Target: bacterial DUF1828 domain-containing protein.

Target sequence (residues cited without a prefix): MTMTMTAIEQDFYKKTAAQVRLSADGLERFRVFTPFLFDDGDHLAIVLKKEGSRWVFSDEAHTYMHLAYDIDEKDLRSGTRKKIIDNTLSTFHLEDRDGELLLGVSDDRYGDALDSFIQALLKIYYDVTYLSQQRV

Starting antibody Fv (heavy chain H:, light chain L:, each numbered sequentially): VH: EVKLLESGGGLVQPGGSQKLSCAASGFPLDEYSMSWVRQAPGKGLEWIGEIRSSSGTANYTPSLKDKFIISRDNAKNTLYLQMSKVRSEDTALYYCARAGGASLSYWGQGTTLTVSS VL: DIVMTQAAFSNPVTLGTSASISCRSSKSILNSNGSAFFYWYLQKPGQSPQLLIYQRSNRASGVPDRFSSSGSGTDFTLRISRVEAEDVGVYYCAQLHRGLLTFGGGTKLEIK

All structures and binding effects described here came from computation, and none was measured.

## Step 1: H:Arg52 and L:Ser35

H:R52F/L:S35E seemed to hurt predicted binding badly. In the starting design, which remained the template, H:Arg52 in CDR-H2 formed salt bridges with Asp40 and Asp42, hydrogen-bonded to His66 and lay against Tyr69. L:Ser35 in CDR-L1 only grazed Tyr64, Asp98 and Gly99. The variant could not be placed reliably, so its contacts were unknown. Losing a positive charge at one acidic patch and adding a negative charge near another could both have contributed.

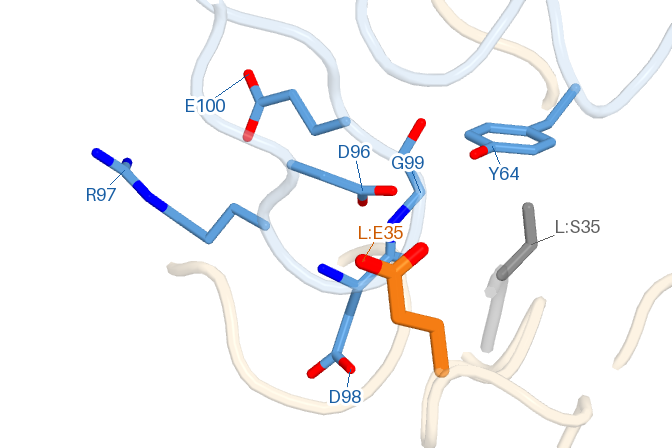
L:S35E overlaid on the template's pose near Tyr64 and Asp96 to Glu100, with the old side chain gray, the new one orange and target residues blue. Only one of the repeated predictions is pictured each time, with dashes for its possible hydrogen bonds; some don't hold up in repeat predictions, and the text doesn't count them.

## Step 2: L:Leu96

Once L:L96Q was introduced, the modelled interaction weakened, and the replacement was dropped. Glutamine at this CDR-L3 position rested against Met65, as leucine had. The cost may have arisen elsewhere: H:Arg52 lost its salt bridge to Asp42 and hydrogen bond to His66, and H:Ala102 lost its backbone hydrogen bond with Glu60.

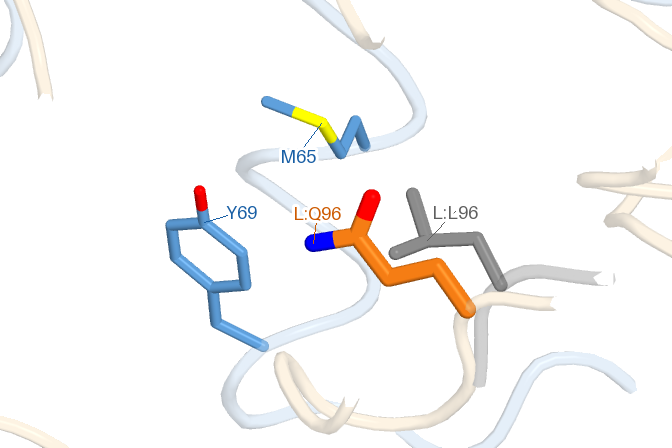
L:L96Q with target Met65 and Tyr69.

## Step 3: H:Ser33 and H:Gly100

H:S33Y/H:G100Q moved predicted binding in no clear direction, so the template stayed. In CDR-H1, tyrosine replaced a serine without steady contacts, hydrogen-bonding to Asp42 and His66 and touching Met65. In CDR-H3, where glycine had brushed Glu60, glutamine hydrogen-bonded to it and leaned on Arg29. However, the H:Arg52 and H:Ala102 bonds lost in step 2 disappeared again, suggesting that new contacts merely substituted for old ones.

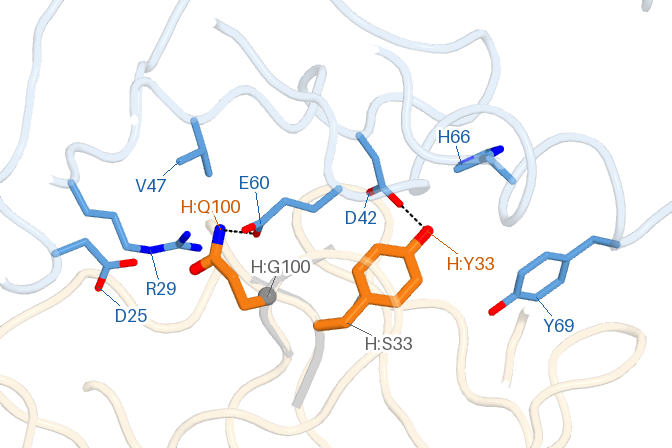
H:S33Y/H:G100Q with target Arg29, Asp42, Glu60 and His66.

## Step 4: L:Leu96

As a result of L:L96R, predicted affinity increased, and this variant became the template. Arginine hardly reached Met65, against which leucine had packed, so its own contacts did not explain the gain. Elsewhere, H:Glu31 settled against His43, H:Tyr32 hydrogen-bonded to Arg31 and H:Glu50 to Tyr69, while L:Asn58 lost its packing with Arg97 and its bond to Glu100. The benefit may have been indirect.

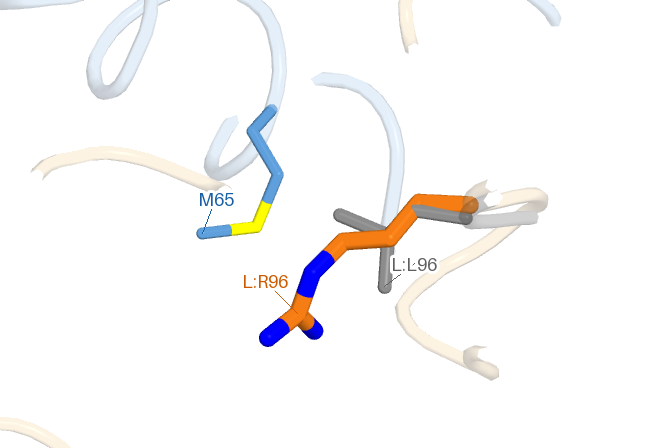
L:L96R with target Met65.

## Step 5: L:Asn33

With L:N33H, the antibody became a weaker binder in the prediction, and the template was kept. Asparagine in CDR-L1 had only skimmed Arg77, whereas histidine packed against it. L:Phe37 gained contact with Glu73, but H:Arg52 lost its Asp42 salt bridge. The larger ring may have disturbed the fit despite the added packing.

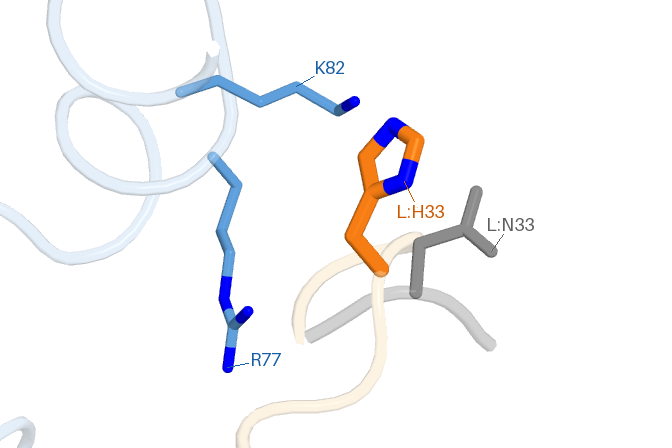
L:N33H with target Arg77 and Lys82.

## Step 6: H:Gly100 and L:Asn33

H:G100Q/L:N33H appeared to harm computed binding and was not retained. The pose shifted, and histidine lay against Tyr64, Asp98 and Gly99 instead of near Arg77, hydrogen-bonding to Asp96. Glutamine, like the glycine before it, made only glancing contacts. CDR-H2 gained some interactions, but the heavy-chain gains of step 4 vanished. Since histidine alone had been unfavorable, glutamine need not have caused the decline.

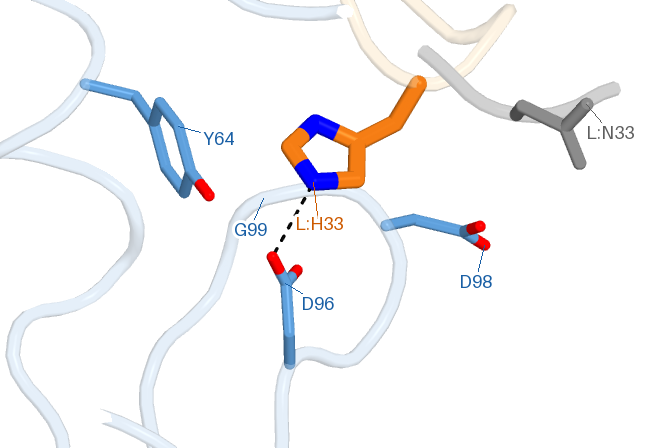
L:N33H with target Tyr64, Asp96, Asp98 and Gly99.

## Step 7: L:Leu30

After L:L30P was introduced, the predicted interaction persisted much as before, and the template did not change. Leucine in CDR-L1 had made no lasting target contact. Proline rested on Arg77, and L:Tyr54 and L:Asn58 gained contacts with Arg97, all without evident benefit.

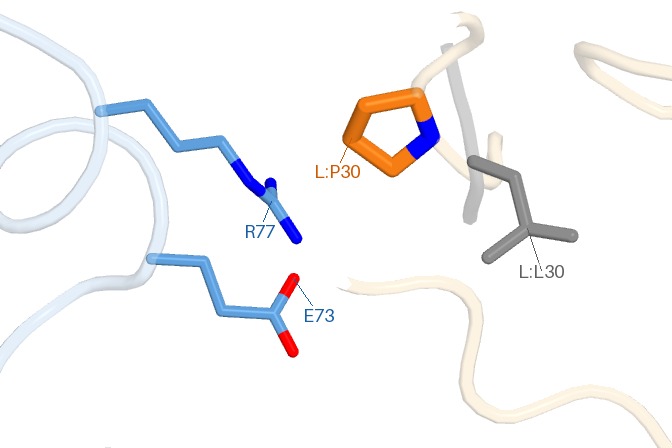
L:L30P with target Glu73 and Arg77.

## Step 8: H:Arg52

H:R52A sent predicted binding downward, so arginine stayed. Alanine scarcely reached Asp42, giving up the salt bridges to Asp40 and Asp42 and the packing against Tyr69. The bond from H:Glu50 to Tyr69 also disappeared. This single replacement suggested that the acidic loop favored a long, positively charged partner.

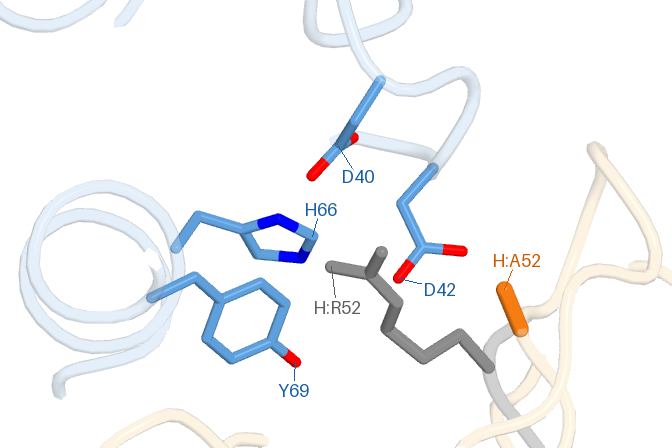
H:R52A with target Asp40, Asp42, His66 and Tyr69.

## Step 9: H:Ser53 and H:Gly101

As a result of H:S53N/H:G101D, computed affinity decreased sharply, and both replacements were discarded. H:Ser53 in CDR-H2 had hydrogen-bonded to Asp42 and the His43 backbone, whereas asparagine merely lay against Asp42. In CDR-H3, aspartate pressed a negative charge against Glu60, which glycine had only brushed, and H:Ala102 came away from Met65. Charge repulsion and lost hydrogen bonds were both plausible causes.

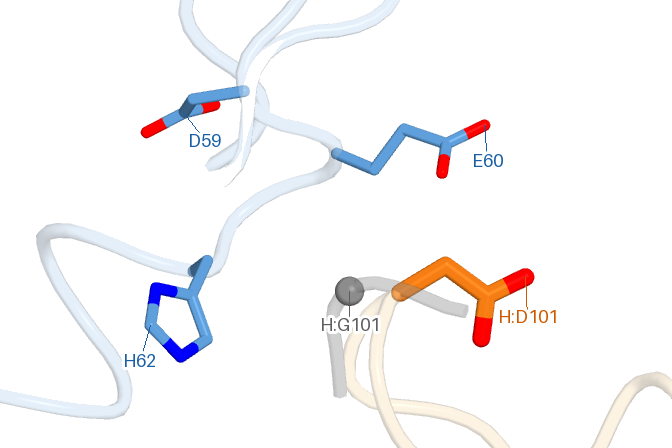
H:G101D with target Asp59, Glu60 and His62.

## Step 10: L:Gln55 and L:Arg56

Once L:Q55N/L:R56L was introduced, the Fv became a far weaker predicted binder, and the template stood. In CDR-L2, glutamine had packed against Ala61 and hydrogen-bonded to the Asp98 backbone, while arginine formed a salt bridge with Asp98. The shorter asparagine made only faint contacts, and the uncharged leucine made no steady ones. L:Ser35 also lost the hydrogen bonds to Glu73 and Arg77 that it made in the template. Releasing Asp98 probably mattered, though neither replacement was tested alone.

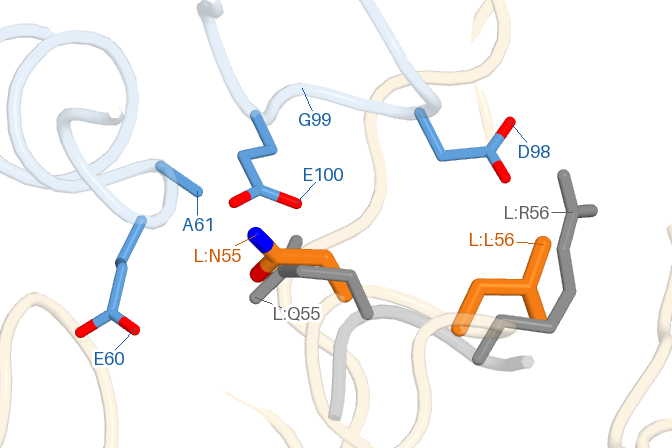
L:Q55N/L:R56L with target Glu60, Ala61 and Asp98 to Glu100.

## Step 11: H:Ser54 and L:Ser61

H:S54N/L:S61N seemed to help modelled binding, and both replacements joined L:L96R in the template. H:Asn54 in CDR-H2 kept serine's hydrogen bond to the Gly41 backbone and added packing against Gly41 and His43. In CDR-L2, where serine had just grazed Leu27, L:Asn61 hydrogen-bonded to that residue's backbone and lay against Arg29.

H:Glu31 also gained a bond to His43, although H:Arg52 and H:Ser53 lost bonds to Asp42, and H:Tyr32 its bond to Arg31. The amides' longer reach may have outweighed those losses, but their separate contributions were unresolved.

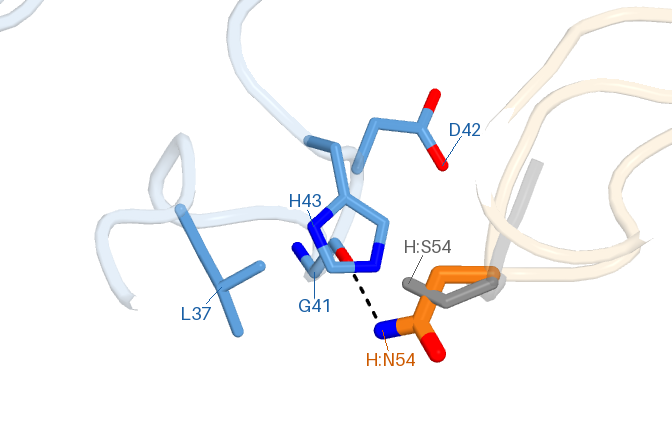
H:S54N with target Leu37, Gly41, Asp42 and His43.

## Step 12: H:Asn54 and L:Asn33

With H:N54S/L:N33H in place, the computed interaction weakened greatly, and the pair was rejected. Serine retained a backbone bond with Gly41 but exchanged asparagine's packing for contact with Leu37, and H:Glu31 lost its bond to His43. L:Asn33 had bonded through its backbone to Arg77 in this template, whereas histidine turned to Tyr64, Asp96, Asp98 and Gly99. Either site could have contributed.

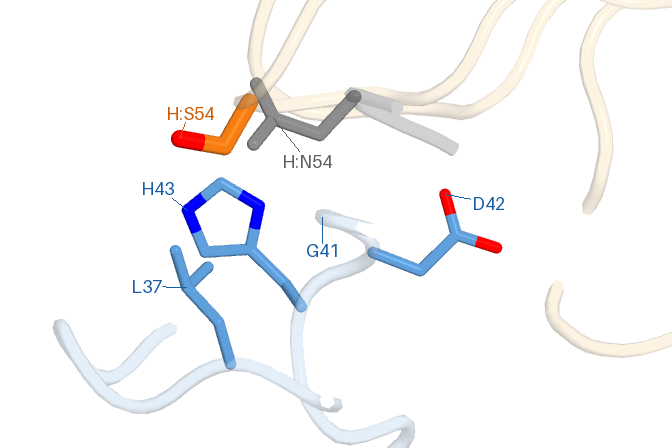
H:N54S with target Leu37, Gly41, Asp42 and His43.

## Step 13: L:Asn33

For L:N33H alone, the direction of predicted binding was steeply downward, so asparagine remained. The backbone bond to Arg77 gave way to a marginal contact, and L:Ser35 lost its bonds to Glu73. Recovery of the salt bridge between H:Arg52 and Asp42 did not compensate. Histidine was thus enough for a large predicted loss, perhaps because its ring fitted poorly where CDR-L1 met the target.

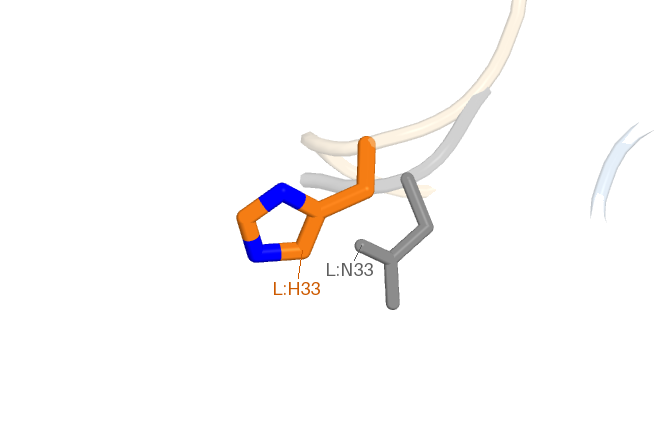
L:N33H, with no target residue near enough to be drawn.

## Step 14: L:Ser35

Following L:S35G, expected affinity roughly held, and the template kept serine. Glycine gave up the hydrogen bonds to Glu73 and Arg77 and only skirted Asp98 and Gly99. The L:Asn33 backbone switched from Arg77 to Tyr64, and H:Ser53 took over bonding to Asp42 from H:Ser55. The bonds of L:Ser35 therefore looked replaceable, and their loss alone probably did not explain step 13.

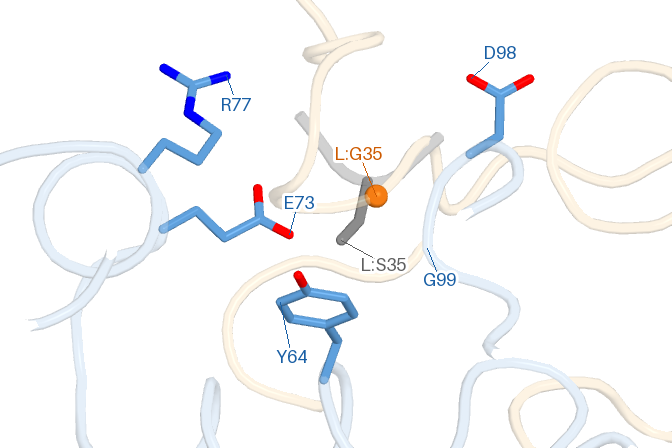
L:S35G with target Tyr64, Glu73, Arg77, Asp98 and Gly99.

## Step 15: H:Asn54 and H:Thr57

H:N54S/H:T57K made the antibody a weaker binder in the model and was not adopted. Serine kept the bond to the Gly41 backbone but lost asparagine's packing against Gly41 and His43. Further along CDR-H2, lysine replaced a threonine without steady contacts and only brushed Asp40, forming no salt bridge. The bonds from H:Glu31 to His43 and H:Ala102 to Glu60 also disappeared. The result was consistent with a useful role for H:Asn54 without isolating it.

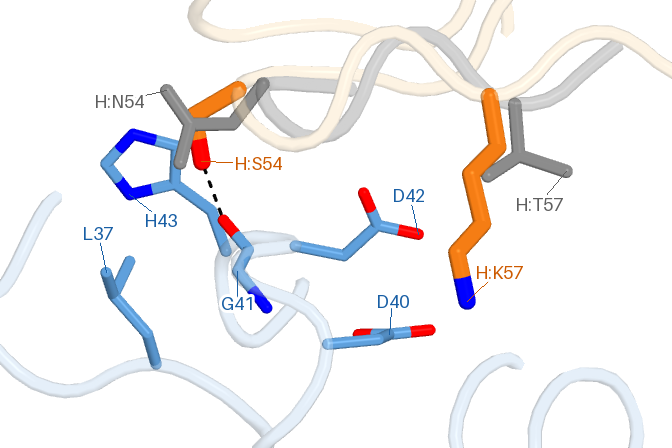
H:N54S/H:T57K with target Leu37 and Asp40 to His43.

## The best design and what the target favored

The best design carried H:S54N/L:S61N/L:L96R and was predicted to bind far better than the start, with a confidently modelled interface.

Final sequence: VH: EVKLLESGGGLVQPGGSQKLSCAASGFPLDEYSMSWVRQAPGKGLEWIGEIRSNSGTANYTPSLKDKFIISRDNAKNTLYLQMSKVRSEDTALYYCARAGGASLSYWGQGTTLTVSS VL: DIVMTQAAFSNPVTLGTSASISCRSSKSILNSNGSAFFYWYLQKPGQSPQLLIYQRSNRANGVPDRFSSSGSGTDFTLRISRVEAEDVGVYYCAQRHRGLLTFGGGTKLEIK

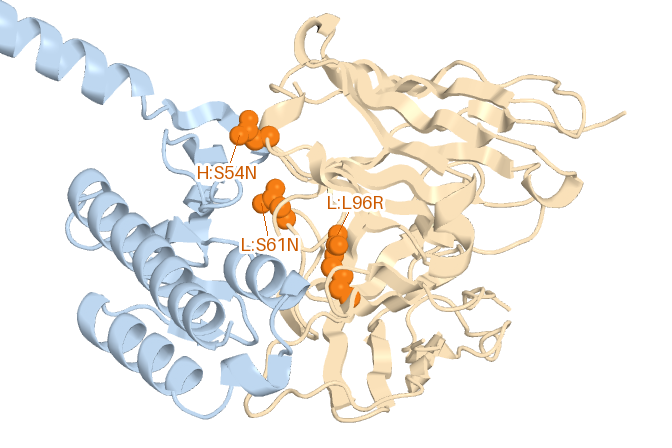
The whole final complex, with the target pale blue, the binder pale orange and side chains differing from the start as orange spheres.

The predictions favored positive side chains facing the target's aspartates: H:Arg52 at Asp40 and Asp42, and L:Arg56 at Asp98, supported by L:Gln55. They also favored arginine over leucine or glutamine at L:96, apparently indirectly, and the pairing of H:Asn54 and L:Asn61, which combined packing with hydrogen bonds to the target backbone. Other parts of the interface were never varied, including H:Arg98 at Asp25 and the aromatic contacts of H:Tyr32 with Phe33, L:Phe37 with Tyr64 and Met65, and L:Tyr54 with Glu100.

The predictions disfavored removing H:Arg52 or replacing L:Asn33 with histidine. On the less certain evidence of paired replacements, they favored keeping H:Ser53 and H:Gly101 small, preserving the contacts with Asp98, and avoiding new acidic side chains near Glu60 or Asp98. Extra contacts alone did not ensure better predicted binding, particularly when existing ones were lost in exchange.